# Pairing a minibinder with a phosphatase's β-strand

An exposed β-strand poses two chemical problems at once. Its backbone offers hydrogen bonds that need a precisely aligned partner, while the side chains around it mix greasy patches with charged groups that are costly to take out of water. The site considered here, on low molecular weight phosphotyrosine protein phosphatase, has both features.

Target sequence: MAEQVTKSVLFVCLGNICQSAIAEAVFRKLVTDQNISDNWSIDSAATSTYELGNPPDYRGQACMKKHGIPMSHVARQVTKEDFATFDYILCMDESNLRDLNRKNPYYGNDADFETIYQQCVWCCRAFLEKVH

Starting minibinder, 90 residues: EEEEEEVEILSLEPKGNMFLLHLRNKKGKEFFIFGVLSPEEIKEAEEALKSKKAVMRSEEDEDGNIGISFILRSAKGNSVAFYLLSPLDQ

Predicted structure:
């Protein structure tokens, strides 16, 4: 049996129903497509309590379905234990250039989930390149 | 409750208006910060990166919300702050 070092990453954003949930799903697909998913433990969480227990935003779910990427998550709050146990904490600013809403708790009036998706794709690829 | 610690900047990778910042604290814990920069923030970040140091500040309020911020300071005393998601940033 080969020894295998498992790495872990926690994606964190305000509510855990948009950016961090999308980033988690994107990263899981990325490592699965590269046949390294067994080397990774992947999760996401929120800094706030506002959306606890909720699934990802429906518009984000529709976007991810369009791109063929499964996404299933229930919003949870980040804990102090998470900071101790995950190898990498990746914090995401929920500001979006096109929305220009720094507190986007409504996820923007005209939130562009395609833009959020593309940002998450770049972020996940850049992160993986730094740590693999 | 509020904690503050100095962190080392390992890299900042920009792409267009996006960035990925790679940090490591004294215990070796690694953090990444993804965000979007305005043109003014890009200029300030480039100057601040010459110090290769930043300060990480974390807070928890009475409702359990967690505020995390990273502050880059230039050698000239100017600073650029990256604020990570707090409902209390009003």
């Amino acid at each position: 049996m080969a020894e295998q070092v498992t790495k872990s990453v926690l994606f964190v954003c305000l509510g855990n129903i948009c950016q961090s949930a999308i980033a988690e799903a994107v990263f899981r697909k990325l490592v699965t497509d590269q046949n390294i998913s067994d080397n990774w433990s992947i999760d996401s969480a929120a800094t706030s309590t506002y959306e606890l227990g909720n699934p990802p935003d429906y518009r984000g779910q529709a976007c991810m379905k369009k791109h063929g990427i499964p996404m299933s998550h229930v919003a949870r709050q980040v804990t102090k234990e998470d900071f101790a146990t995950f190898d990498y904490i990746l914090c995401m600013d929920e500001s979006n250039l096109r929305d220009l809403n720094r507190k986007n708790p409504y996820y923007g009036n005209d939130a562009d989930f395609e833009t959020i998706y593309q940002q998450c794709v770049w972020c996940c690829r850049a992160f993986l390149e730094k740590v693999h | 409750e509020e904690e503050e610690e100095e962190v080392e900047i390992l890299s900042l990778e920009p792409k267009g208006n996006m960035f990925l910042l790679h940090l490591r604290n004294k215990k070796g814990k690694e953090f990444f910060i993804f965000g979007v920069l305005s043109p003014e923030e890009i200029k300030e970040a480039e100057e601040a990166l010459k110090s290769k140091k930043a300060v990480m500040r974390s807070e928890e309020d009475e409702d359990g919300n967690i505020g995390i911020s990273f502050i880059l300071r230039s050698a000239k005393g100017n600073s650029v702050a990256f604020y990570l998601l707090s409902p209390l940033d009003q």

The structures and the direction of every change in binding are computational predictions, unconfirmed by measurement.

In the starting model, the binder's third strand lies alongside the target's, with binder Glu30, Phe32 and Phe34 making backbone hydrogen bonds to target Ile89, Cys91 and Asp93. The binder's first two strands meet a target helix carrying Trp122 and Lys130, and its fifth and sixth strands reach toward the target loops holding Thr47 and Asp93. Each trial makes one or more replacements in the running best, which begins as this design.

## The binder's loops and the rim of the site

Trial 1 makes the replacement N17D at a binder loop asparagine that has no lasting contact with the target. It scores level with the running best. The aspartate finds no partner either, so its added charge probably matters little to the interface.

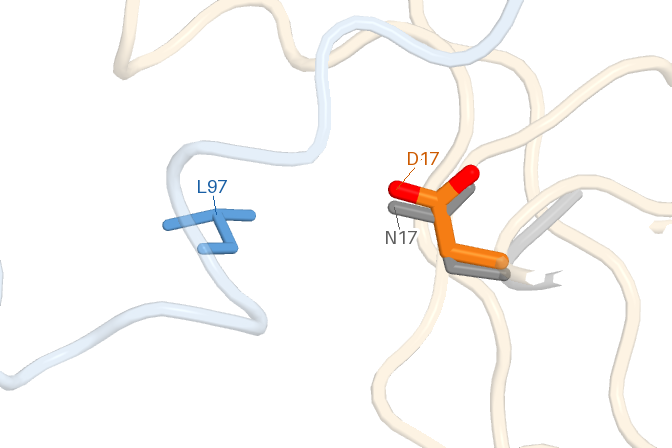
The N17D replacement is shown with target Leu97, with the old side chain in gray, the new one in orange and the target in blue. Only one of the repeated predictions is pictured each time, with dashes for its possible hydrogen bonds; the description keeps to bonds found in a majority of the models.

Trial 2, L85S, changes a binder loop leucine that rests against target Cys13, Leu14, Thr47 and Glu94 and has a backbone hydrogen bond to Thr47. The ranking hardly moves. Serine only grazes target Leu14 and Thr47, while binder Leu84 gains contact with Thr47, perhaps making up part of the difference.

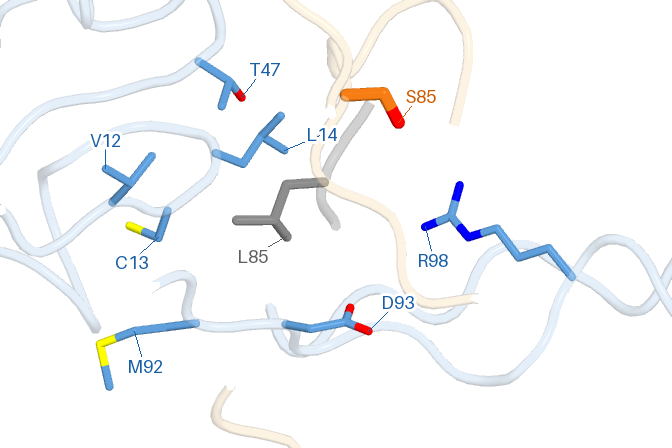
L85S is shown among target residues including Cys13, Leu14, Thr47 and Asp93.

Trial 3 combines L85M, at the same leucine, with P87H, at a loop proline that brushes target Tyr50. The prediction is essentially unchanged. Methionine just reaches target Leu14 and Thr47, histidine holds no steady contact, and binder Ile68 picks up target Cys91. The leucine's particular fit again looks dispensable.

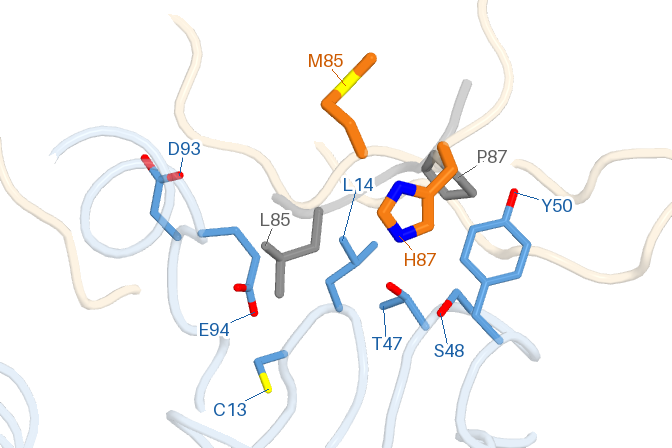
L85M and P87H appear with target residues including Leu14, Thr47, Tyr50 and Glu94.

In trial 4, S86A removes the hydroxyl from a binder loop serine lying lightly against target Leu14. There is no predicted gain or loss. Alanine keeps the same faint contact, suggesting that the hydroxyl contributes little.

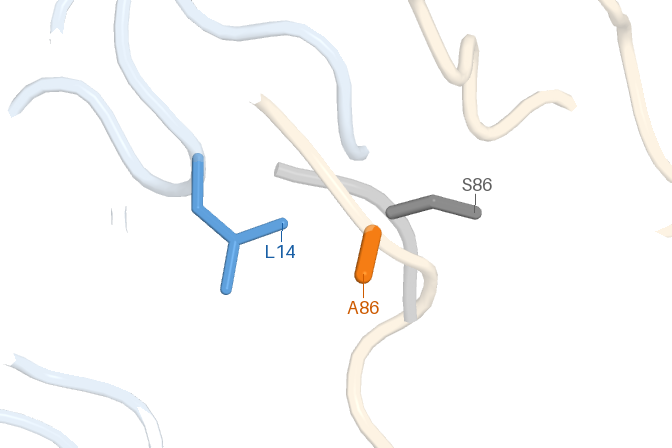
S86A is shown beside target Leu14.

Trial 5 pairs K15D, at a first-strand lysine lying against target Trp122, with L85F, at the leucine beside target Leu14 and Thr47. The pair ties with the running best, which is still the starting design. Aspartate keeps the contact with target Trp122 and adds a hydrogen bond, while binder Glu13 loses its closeness to target Trp122 and Glu129. Phenylalanine only skims the target. Small polar, flexible and aromatic side chains all seem tolerated at binder position 85, although only serine is tested alone.

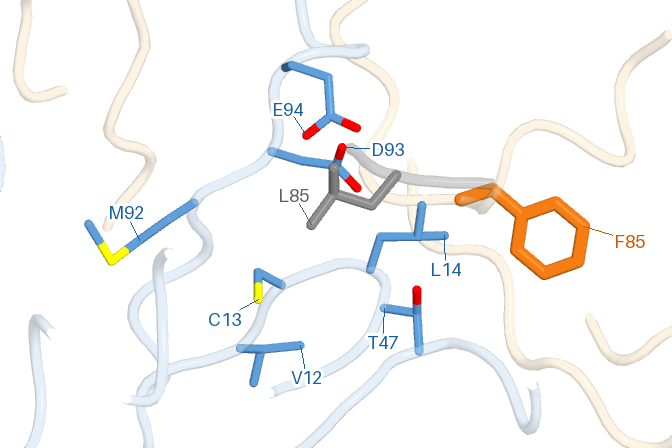
L85F is shown with target residues including Cys13, Leu14, Thr47, Asp93 and Glu94.

## The paired strand and its surroundings

Trial 6 brings in F31W and I68L. Binder Phe31, on the paired strand, sits against target Phe83 and Ile89, and binder Ile68, on the fifth strand, also meets that phenylalanine. The design comes out ahead in the prediction, and both replacements are carried forward.

Tryptophan keeps the old partners and extends to target Cys91, while leucine makes only glancing contact with target Thr47, Phe83 and Cys91. Nearby, binder Phe70 gains target Cys91 and binder Leu84 gains target Thr47, though binder Ile66 loses target Val78. The larger indole ring may fill this hydrophobic patch more completely, but neither replacement is tested alone, so the credit belongs to the pair.

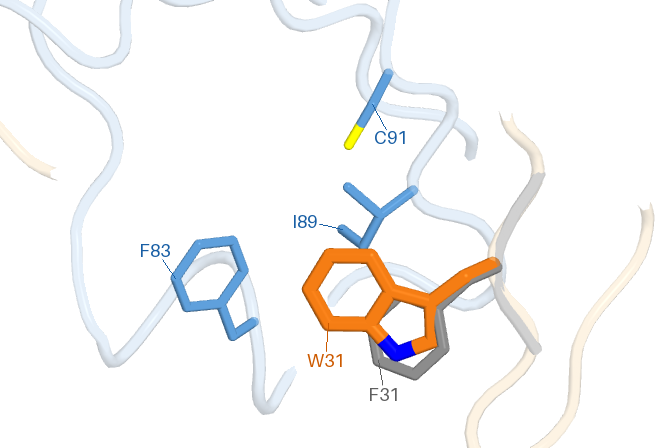
F31W is shown with target Phe83, Ile89 and Cys91.

Trial 7 makes K29Y and F70K. Binder Lys29 hydrogen-bonds to the backbone of target Phe83 and Phe86, and binder Phe70 leans on target Cys91. The result is a large predicted loss, and the pair is dropped.

Tyrosine scarcely reaches target Phe83, and the new lysine has no stable target contact. Binder Ile33 also loses target Cys91, and the hydrogen bonds from binder Gly64 and Asn65 to target Gln77 and Thr49 disappear. A lysine's ammonium group can serve several backbone carbonyls in a way that tyrosine cannot, and a charge at binder position 70 may disturb a hydrophobic cluster. Either or both could be responsible.

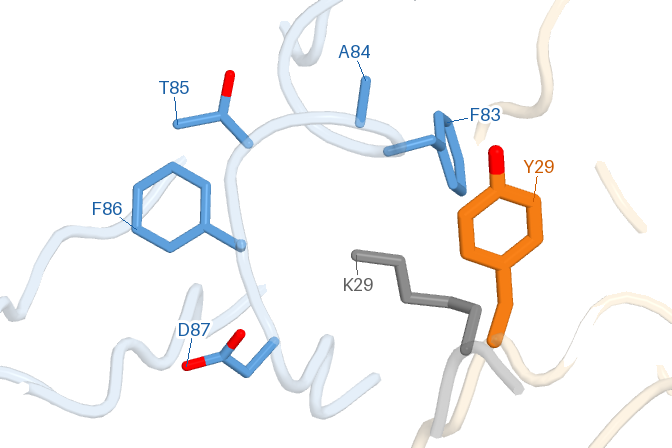
K29Y is shown with the target stretch from Phe83 to Asp87.

Trial 8 joins I33M, at a paired-strand isoleucine touching target Cys91, with Y83R, at a sixth-strand tyrosine that grazes target Asp93 and Glu94. It ranks about the same as the running best. Methionine reaches both target Cys91 and Asp93, and binder Leu85 loses its packing against target Thr47. Arginine forms no salt bridge with the nearby acids, which may be why the complementary charge brings no evident benefit.

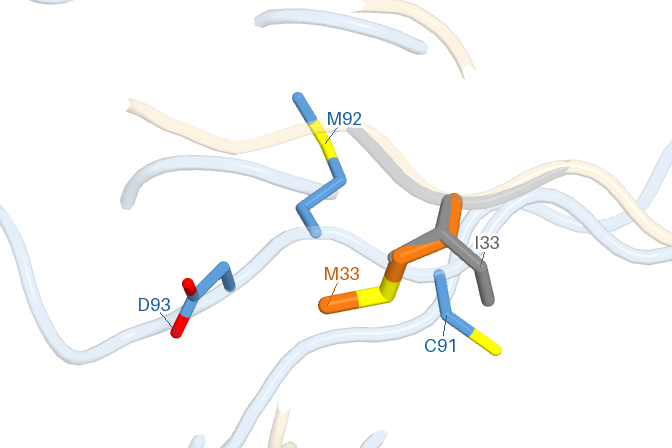
I33M is shown with target Cys91, Met92 and Asp93.

Trial 9, S86P, returns to the binder loop serine, which now has no persistent target contact. The outcome is neutral. Proline also stays clear of the target, and binder Leu85 loses its packing against target Thr47. This loop appears to tolerate a stiffer backbone without profiting from it.

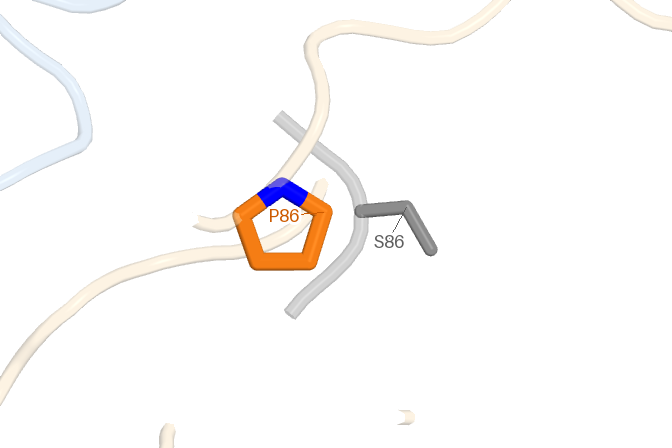
S86P is shown with no target residue near enough to draw.

In trial 10, F34Y adds a hydroxyl to a paired-strand ring lying among target Met92, Gln119, Trp122 and Cys123. It scores on a par with the running best. Tyrosine preserves the backbone pairing and most of the packing, and its contact with target Gln119 becomes a hydrogen bond. That bond may only repay the cost of removing the hydroxyl from water.

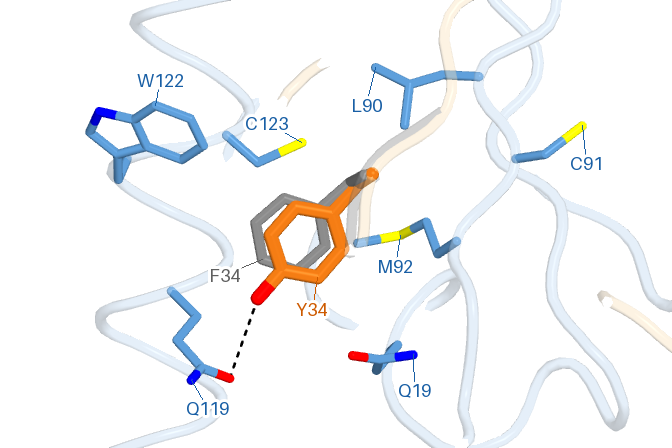
F34Y is shown with target residues including Met92, Gln119, Trp122 and Cys123.

Trial 11 is F32R. Binder Phe32 nestles among target Tyr88, Leu90, Phe127, Lys130 and Val131, while its backbone pairs with target Ile89 and Cys91. The variant scores far below the running best and is discarded. The model gives no reliable placement, so the arginine's contacts cannot be described. A likely explanation is that this largely nonpolar pocket cannot accommodate a charged guanidinium group, particularly beside a target lysine.

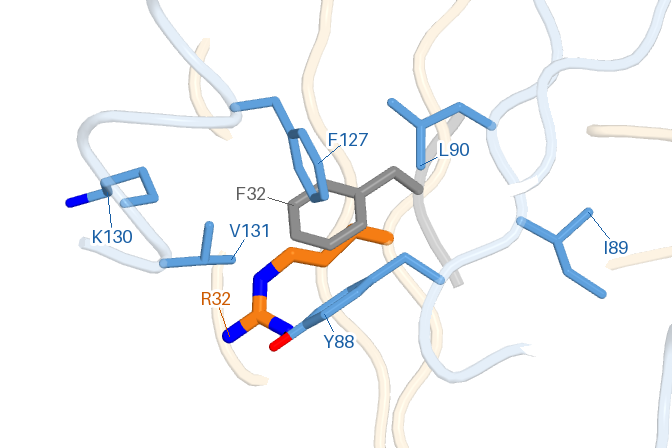
F32R is shown with target residues including Tyr88, Leu90, Phe127, Lys130 and Val131.

## Along the target helix

Trial 12 makes F19V on the binder's second strand, where phenylalanine has only marginal contact with target Trp122. It ranks better and becomes the running best. Valine's contact with that tryptophan is just as marginal. Elsewhere, binder Ser11 gains a hydrogen bond to target Lys130 as binder Glu13 loses its salt bridge there, and binder Leu85 trades packing against target Thr47 for a backbone hydrogen bond to target Glu94.

These shifts do not clearly explain the gain. Valine is β-branched and well suited to strands, so it may act through the binder's own sheet.

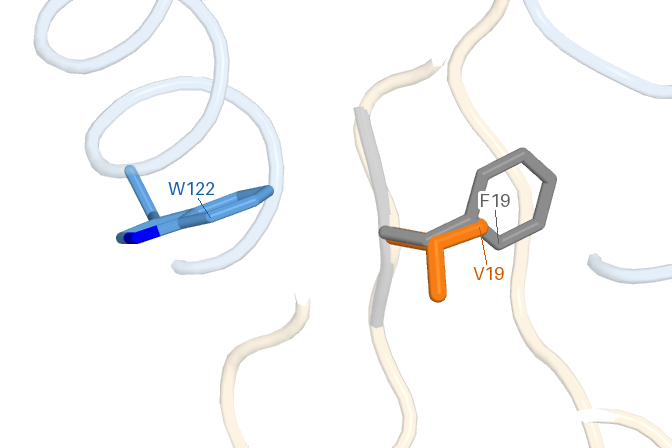
F19V is shown with target Trp122.

Trial 13, F34M, revisits the binder ring among target Met92, Gln119, Trp122 and Cys123. It is expected neither to help nor to hurt. Methionine keeps the backbone pairing and touches target Gln119 and Cys123, but gives up Met92 and Trp122. Together with the tyrosine result, this suggests that the position accepts various sizeable, mostly nonpolar side chains.

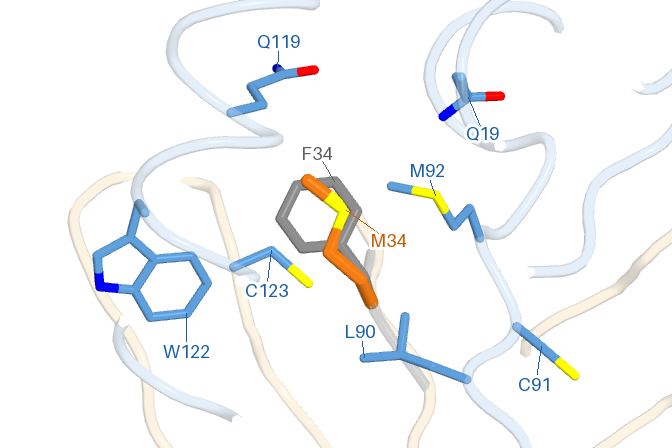
F34M appears with target residues including Cys91, Met92, Gln119, Trp122 and Cys123.

In trial 14, S11D replaces the first-strand serine that hydrogen-bonds to target Lys130. The ranking holds steady. Binder Asp11 and Glu13 both form salt bridges with that lysine, while binder Leu85 loses its bond to target Glu94. Water competes well for charges at an interface's edge, which could explain the lack of benefit.

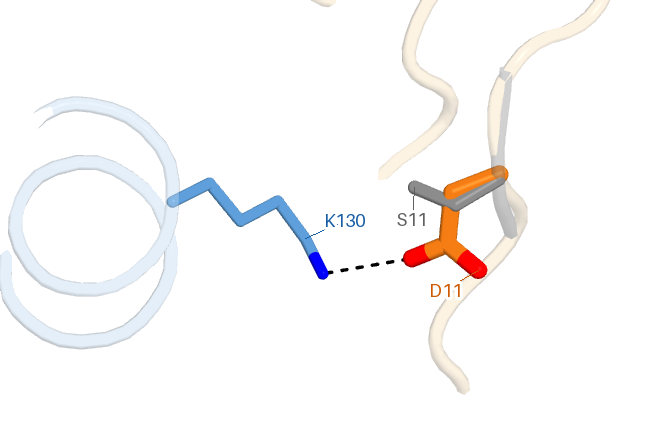
S11D is shown beside target Lys130.

## The sixth strand and the flanks of the pairing

Trial 15 introduces L84Y on the binder's sixth strand, where leucine now tucks against target Val12, Cys13, Thr47, Cys91 and Met92. It comes out behind in the prediction, so leucine stays. Tyrosine retains target Cys91 and Met92 and adds Asp93, but leaves Val12, Cys13 and Thr47.

Other contacts rearrange as well. Binder Ile66 shifts from target Thr47 to Val78 and binder Leu68 gains target Phe83, while binder Val36 and Ser11 lose their contacts with target Asn96 and Lys130. The long, rigid phenol probably fits poorly into a recess that suits leucine.

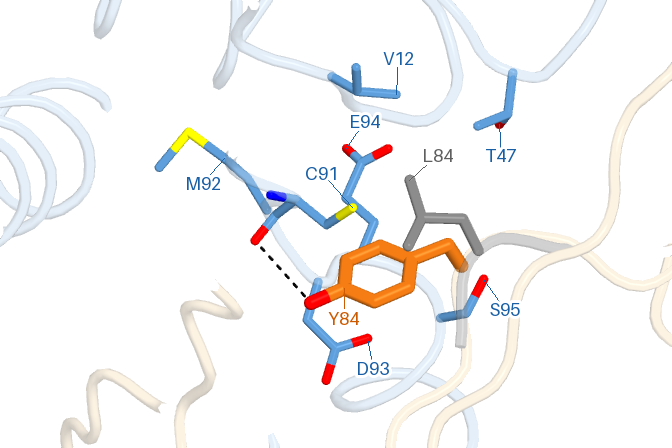
L84Y is shown with target residues including Val12, Thr47, Cys91, Met92 and Asp93.

Trial 16, E13I, changes a first-strand glutamate that lies against target Trp122, close to the like charge of target Glu129. It finishes even with the running best. Isoleucine contacts target Trp122 and Lys130, while binder Leu84 loses target Cys13. Any repulsion from the glutamate seems too mild for its removal to register.

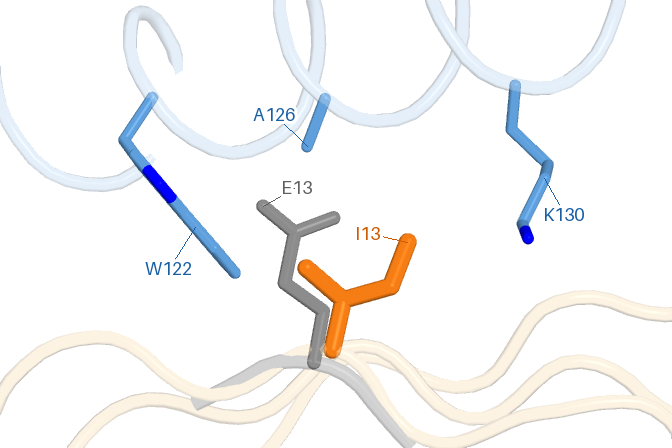
E13I is shown with target Trp122, Ala126 and Lys130.

Trial 17 makes E30A, at a binder glutamate that touches target Tyr88 and pairs its backbone with target Ile89. The prediction shows no real difference. Alanine maintains both interactions, which suggests that the carboxylate is unnecessary. Farther away, binder Asn65 gains target Tyr50 and binder Leu85 loses its bond to target Glu94.

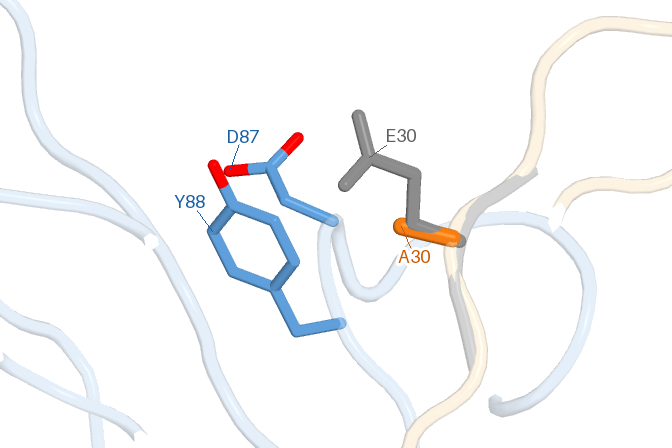
E30A is shown with target Asp87 and Tyr88.

In trial 18, G35P replaces a third-strand glycine that lightly touches target Asp93. It ranks worse and is not kept. Proline's own contact is equally faint. Binder Leu84 gains contact with target Asp93, but binder Phe82 loses its packing there and binder Tyr83 its backbone hydrogen bond, while binder Leu68 comes away from target Thr47. Proline restricts backbone angles and lacks an amide hydrogen, so it may distort the strand and displace its neighbors.

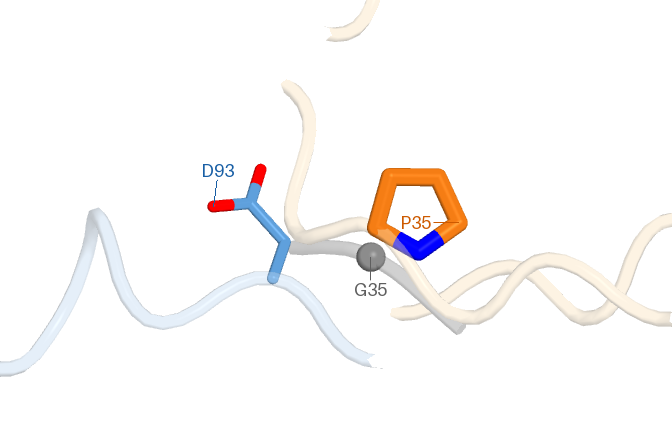
G35P is shown beside target Asp93.

## The whole interface

The overall best is the design from trial 12, carrying F19V, F31W and I68L. In the prediction it ranks far better than the start.

Final sequence: EEEEEEVEILSLEPKGNMVLLHLRNKKGKEWFIFGVLSPEEIKEAEEALKSKKAVMRSEEDEDGNIGLSFILRSAKGNSVAFYLLSPLDQ

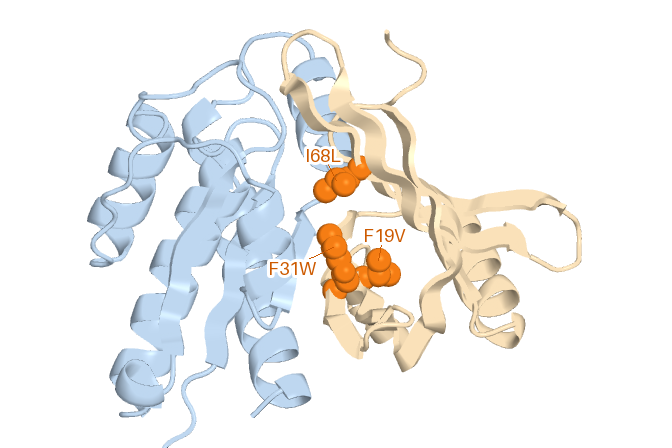
The final complex is shown with the target in pale blue, the binder in pale orange and the side chains that differ from the start as orange spheres.

The predictions favor a binder strand that pairs with target Ile89, Cys91 and Asp93 and carries hydrophobic side chains on both faces. On one face, binder Phe32 fills the pocket by target Tyr88 and Phe127, and binder position 34 accepts phenylalanine, tyrosine or methionine. On the other, binder Trp31 covers target Phe83, Ile89 and Cys91, and is favored in combination with binder Leu68.

Around this center, the models prefer leucine to tyrosine at binder position 84 and valine to phenylalanine at 19. They also favor keeping the binder's hydrogen-bonding Lys29 together with its nonpolar Phe70. They are largely indifferent to the loop replacements tried and to extra salt bridges at the rim. What they disfavor is arginine in the pocket at binder position 32, a bulky phenol at 84, the combination of Tyr29 and Lys70, and proline at 35, right beside the paired backbone.